# Nanobody variants against a DUF6900 domain-containing protein

A lysine on a helix of the target stood out for the variety of its partners: it lay against leucines of the starting nanobody, hydrogen-bonded to its backbone and formed a salt bridge with an aspartate. The target was a DUF6900 domain-containing protein from Actinomycetes, or possibly one domain of it.

Target sequence: MTTTMSREDLNQLLTEITNERFDYIPTLEQRLSDELDFHEVSIWGLRQILTQAFEAGLKAGNNGITTITD

Starting nanobody: EVQLVESGGGLVQPGGSLRLSCAASGFRLLLSLGIGWVRRAPGKGEELVARLNLITDTTSYADSVKGRFTISADISKNTAYLQMNSLRVEDTAVYYCAKVYYNTNSGRYYVDYWGQGTLVTVSS

That lysine was Lys59, with numbering sequential along each chain and not by an antibody scheme. All structures and effects on binding here were a prediction model's presumably reasonable guesses, not measurements. Each design was made from, and compared with, the best one so far, called the reference.

Design 1. The binder's Ser32, in CDR1 and without a steady target contact, was changed to Ile. The predicted effect on binding, judged against the starting nanobody, was an improvement, and this became the reference. Ile32 only grazed target Leu13 and Glu16, but its neighbours shifted: Leu30 gained target Ala60 and Ile65, while Leu31 traded target Leu13 and Ala60 for Asp9. The branched side chain may have acted mainly by positioning the loop.

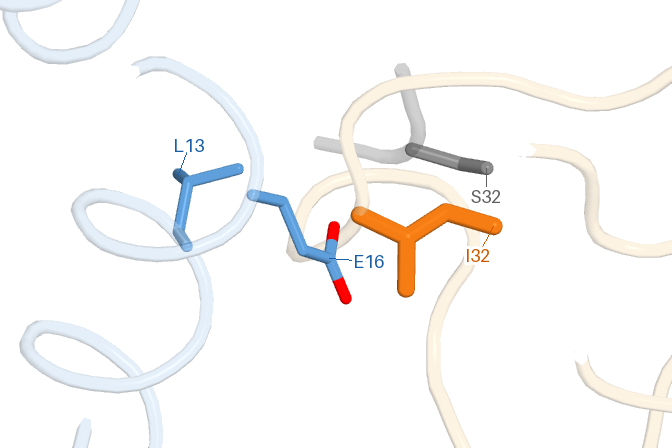
Ser32 to Ile near target Leu13 and Glu16, with the old side chain gray, the new one orange and target residues blue. Dashes in these pictures mark polar contacts in a single prediction; the text goes by what most predictions agree on, which may be fewer bonds.

Design 2. Binder Arg28 was changed to Leu and Leu30 to Val. The arginine had touched target Thr2 and hydrogen-bonded to the Thr4 backbone; the leucine had rested on target Lys59, Ala60, Asn63 and Ile65. Together they worsened predicted binding, and neither was kept. Leu28 retained only Thr2, and Val30 lost Ala60 and Ile65. Either the missing hydrogen bond or the shorter reach could have been responsible.

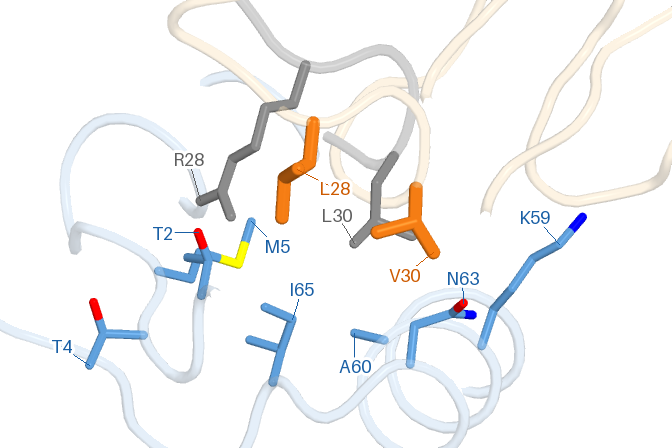
Arg28 to Leu and Leu30 to Val near target Thr2, Thr4, Lys59 and Asn63.

Design 3. Binder Leu30, lying against target Lys59, Ala60, Asn63 and Ile65, was changed to Asn. This gave a predicted affinity that was severely compromised, and the reference stood. The nanobody could not be placed reliably. Asparagine is close to leucine in size, so its polarity probably suited this patch poorly.

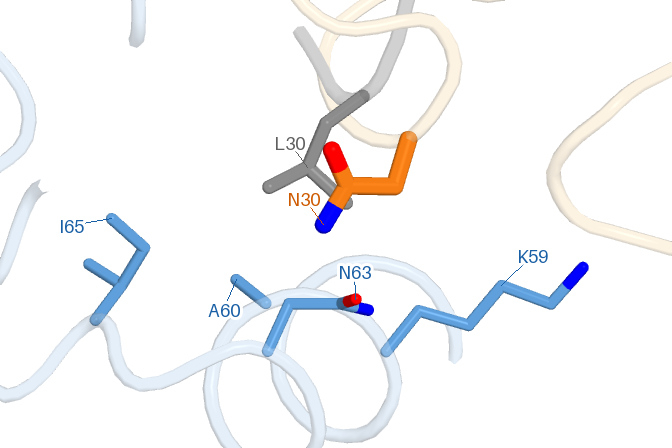
Leu30 to Asn near target Lys59, Ala60, Asn63 and Ile65.

Design 4. In CDR3, Lys99 had formed a salt bridge with target Glu16, and Tyr101 had leaned on the same glutamate. The binder was modified through Lys99 to Ile and Tyr101 to Ala, and its computed affinity fell sharply. The pair was dropped. No dependable arrangement emerged; stripping Glu16 of these partners was a plausible cause, though neither replacement could be blamed alone.

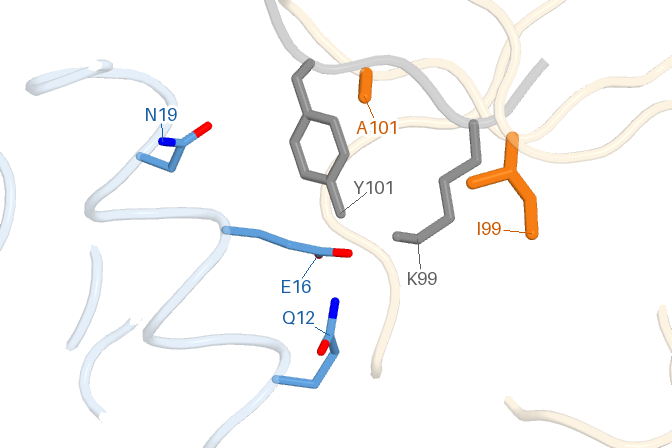
Lys99 to Ile and Tyr101 to Ala near target Gln12, Glu16 and Asn19.

Design 5. Binder Asn53, a CDR2 residue hydrogen-bonded to target Gln52, was changed to Ser. This left the modelled hold on the target far looser, so Asn53 stayed. The variant's placement was uncertain, but serine may have been too short to reach the glutamine.

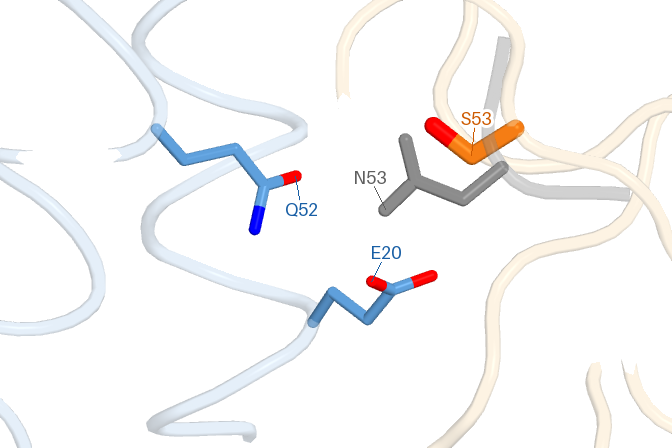
Asn53 to Ser, laid onto the earlier design's pose, near target Glu20 and Gln52.

Design 6. Binder Leu31, which touched target Met5 and Asp9, was changed to Phe. The predicted effect was an improvement, making this the reference. Phe31 kept those partners and added target Ile65, although binder Arg28 lost target Thr2 and Thr4. The larger ring probably spanned the nonpolar Met5 and Ile65 better.

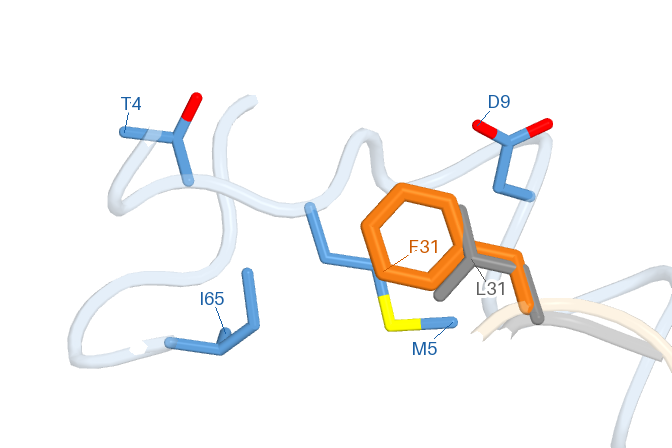
Leu31 to Phe near target Thr4, Met5, Asp9 and Ile65.

Design 7. Binder Lys99, salt-bridged to target Glu16, was changed to Tyr. The consequence was worse predicted binding, and lysine remained. Tyr99 touched and hydrogen-bonded to Glu16, but binder Tyr101 lost that glutamate and Asn53 lost its bond to target Gln52. A neutral hydroxyl was apparently a poor substitute for a positive charge.

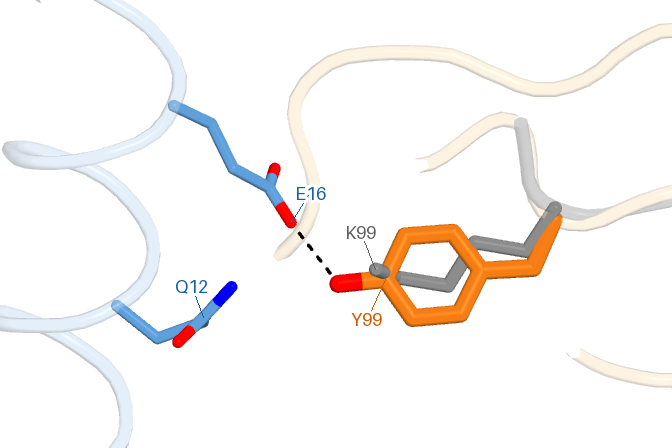
Lys99 to Tyr near target Gln12 and Glu16.

Design 8. Binder Thr56, resting on target Gln52, was changed to Ser. The replacement gave a predicted affinity that was roughly conserved, and the reference was unchanged. Ser56 had no steady partner, suggesting that threonine's contact contributed little.

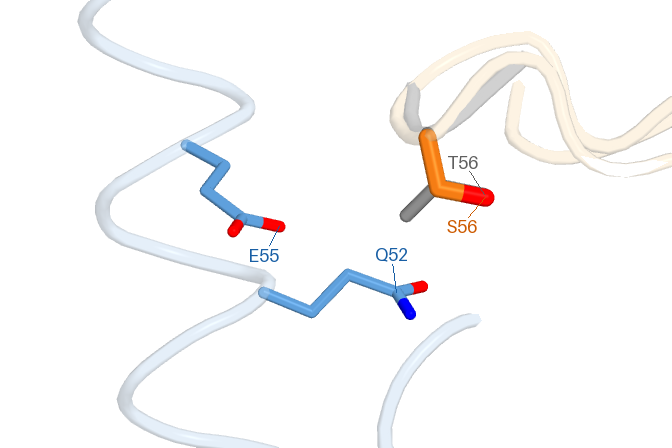
Thr56 to Ser near target Gln52 and Glu55.

Design 9. Binder Leu30, covering target Lys59, Ala60, Asn63 and Ile65, was changed to Tyr. With this modification, computed affinity fell, and leucine was retained. Tyr30 reached only Asn63 and Ile65, perhaps because its ring was too bulky to settle against the helix.

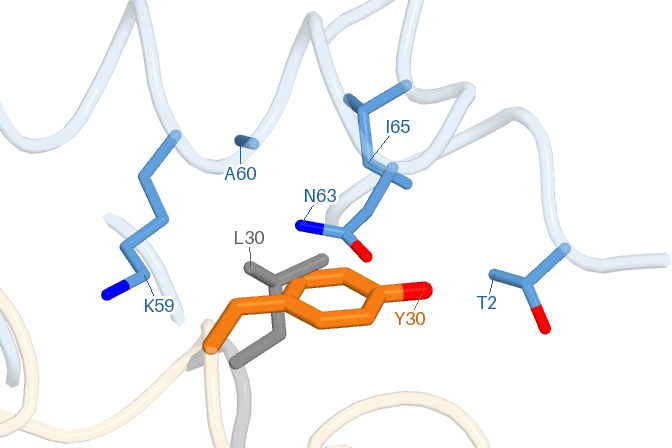
Leu30 to Tyr near target Lys59, Ala60, Asn63 and Ile65.

Design 10. Binder Tyr101 was changed to Arg and Thr104 to Asn. The tyrosine had touched target Glu16; the threonine had touched target Glu20 and hydrogen-bonded to its backbone. The pair left the modelled hold tighter, and both entered the reference. Arg101 stayed against Glu16 and hydrogen-bonded to target Asn19, whereas Asn104 made no steady contact. Binder Arg28 also gained a hydrogen bond to target Thr2. A positive charge plausibly suited this acidic helix, but neither replacement was tested alone.

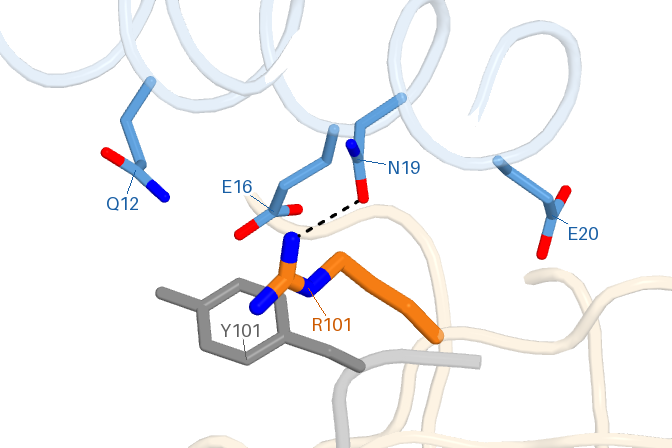
Tyr101 to Arg near target Gln12, Glu16, Asn19 and Glu20.

Design 11. Binder Leu33 was changed to Tyr. It had nestled against target Glu16, Ile17 and Glu20, with a backbone hydrogen bond to Glu16. The predicted effect on binding was a large reduction, and the reference stood. Tyr33 added contact with target Leu13 and hydrogen bonds to Glu20 and Gln52, but binder Asn53 lost Gln52, Ile55 lost Ile17 and Arg28 lost Thr2. The ring probably made its contacts by crowding others out.

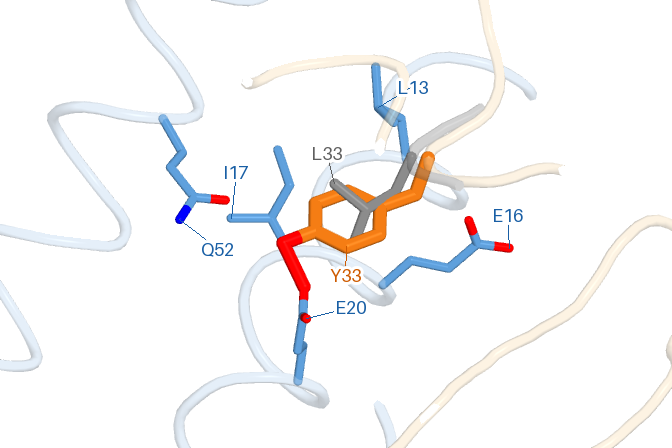
Leu33 to Tyr near target Leu13, Glu16, Ile17, Glu20 and Gln52.

Design 12. Binder Tyr102, whose backbone hydrogen-bonded to target Glu20, was changed to Val. Predicted binding held about level, and the replacement was not adopted. Val102 merely brushed Glu20, so neither the ring nor that bond seemed essential.

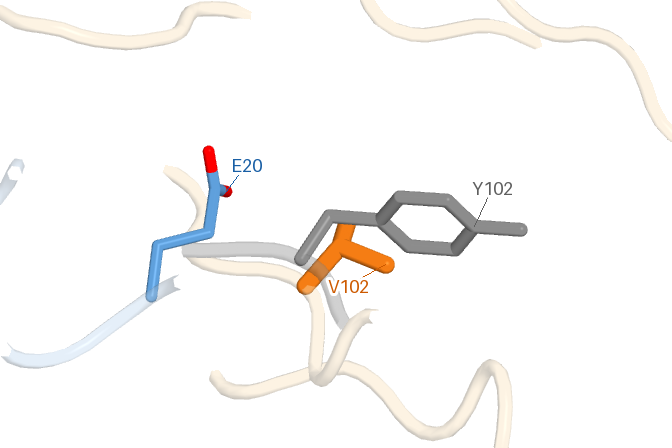
Tyr102 to Val near target Glu20.

Design 13. Binder Asn53, hydrogen-bonded to target Gln52, was changed to Tyr. Once introduced, it gave a compromised predicted affinity and was set aside. Tyr53 still bonded to Gln52, but binder Ile55 lost that residue and Leu33 lost its backbone bond to target Glu16. Accommodating the ring may have displaced these neighbours.

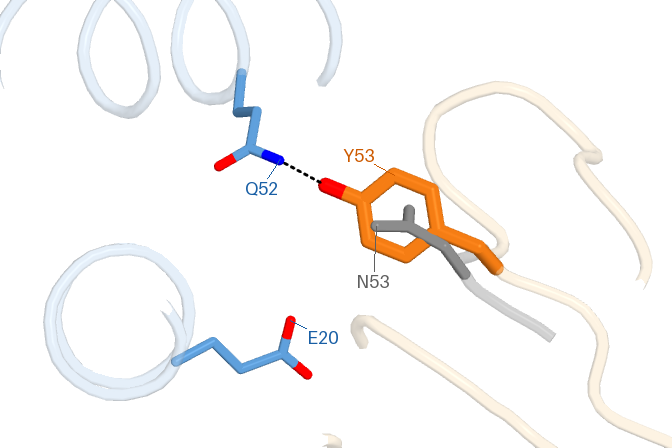
Asn53 to Tyr near target Glu20 and Gln52.

Design 14. Binder Thr56 had touched target Gln52, and binder Asn103 had skimmed target Glu20 and Asp23. The nanobody was modified through Thr56 to Ser and Asn103 to Lys, and its computed affinity held roughly steady. Neither was carried forward. Ser56 again lost its contact and Lys103 scarcely reached Asp23, probably too peripheral for its charge to matter.

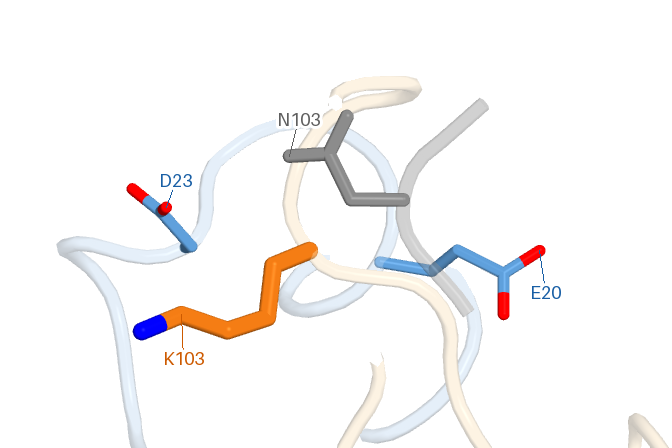
Asn103 to Lys near target Glu20 and Asp23.

Design 15. Binder Leu33, against target Glu16, Ile17 and Glu20, was changed to Phe, and binder Thr56, against target Gln52, to Glu. These left the modelled hold far looser and were discarded. Phe33 reached Gln52 but lacked the backbone bond to Glu16, and the neighbouring losses seen with Tyr33 recurred. Glu56 hydrogen-bonded to Gln52 but sat near target Glu55. Crowding, charge repulsion or both could have contributed.

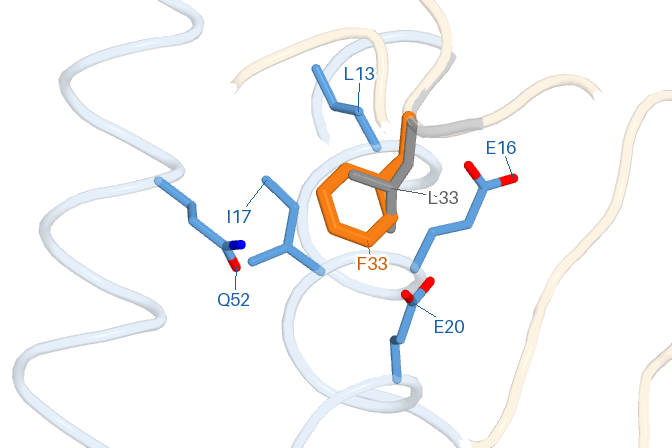
Leu33 to Phe near target Glu16, Ile17, Glu20 and Gln52.

Design 16. Binder Ile32, lightly touching target Leu13 and Glu16, was changed to Ala. The predicted effect on binding was a large reduction, so isoleucine stayed. Ala32 had no steady contact, binder Leu30 lost target Ala60 and Ile65, and Phe31 traded target Asp9 for Leu13 and Ala60. This reversed the shift in design 1, supporting the inference that bulk here positioned CDR1.

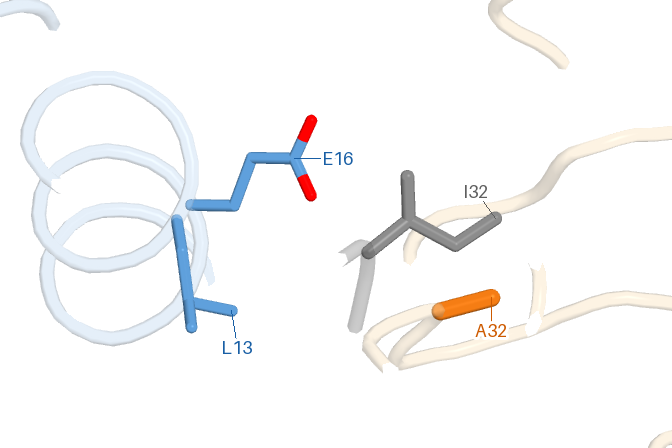
Ile32 to Ala near target Leu13 and Glu16.

Design 17. Binder Leu30, still against target Lys59, Ala60, Asn63 and Ile65, was changed to Asn in the current reference. Predicted binding worsened greatly, as in design 3, and leucine was kept. Asn30 touched only Asn63, consistent with a polar amide failing to cover the nonpolar patch.

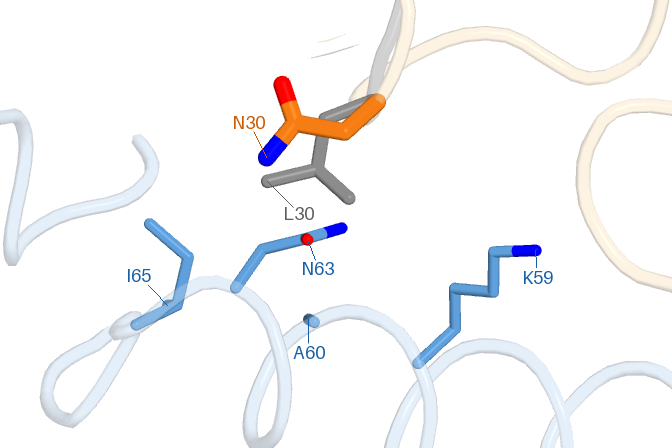
Leu30 to Asn beside target Lys59, Ala60, Asn63 and Ile65.

Design 18. Binder Phe31, in contact with target Met5, Asp9 and Ile65, was changed to Ser. This gave a lower predicted affinity, and the reference stood. Ser31 retained only Asp9; contacts gained elsewhere apparently did not repay the lost hydrophobic packing.

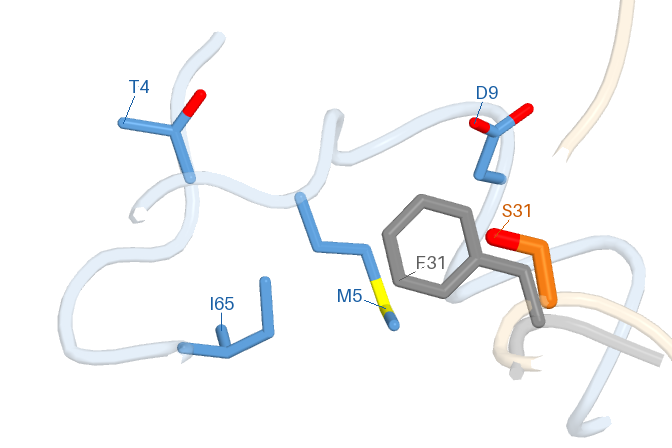
Phe31 to Ser near target Thr4, Met5, Asp9 and Ile65.

The best overall was design 10, carrying Leu31 to Phe, Ser32 to Ile, Tyr101 to Arg and Thr104 to Asn. It was predicted to bind far better than the start, with moderate confidence in its interface.

Final nanobody: EVQLVESGGGLVQPGGSLRLSCAASGFRLLFILGIGWVRRAPGKGEELVARLNLITDTTSYADSVKGRFTISADISKNTAYLQMNSLRVEDTAVYYCAKVRYNNNSGRYYVDYWGQGTLVTVSS

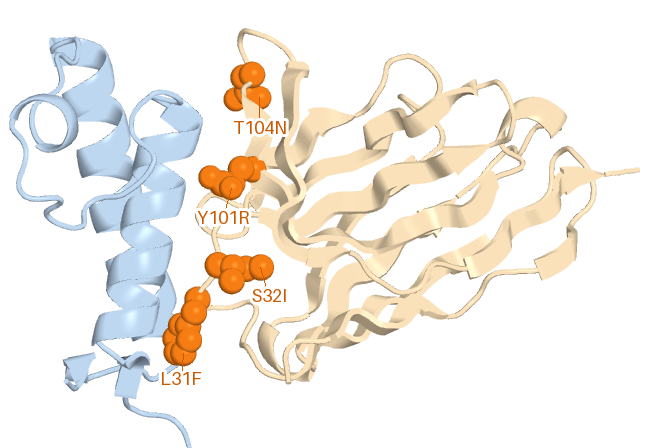
The whole final complex, with the target pale blue, the binder pale orange and side chains differing from the start as orange spheres.

Against this target, the predictions favored a hydrophobic, closely fitted CDR1: Leu30 on target Ala60 and Ile65, Phe31 across target Met5 and Ile65, Ile32 apparently bracing the loop, and Leu33 on target Ile17. Around it they favored Asn53 bonded to target Gln52, a positive Lys99 at target Glu16, and Arg101 nearby, though that was tested only with Asn104. Salt bridges from binder Arg51 to target Glu20 and binder Asp57 to target Lys59 persisted but were never varied. Binder positions 56, 102 and 103 tolerated serine, valine and lysine respectively. The predictions disfavored shorter, polar or aromatic residues at binder position 30, small ones at 31 or 32, rings at 33, serine or tyrosine at 53, and losing the charge at 99.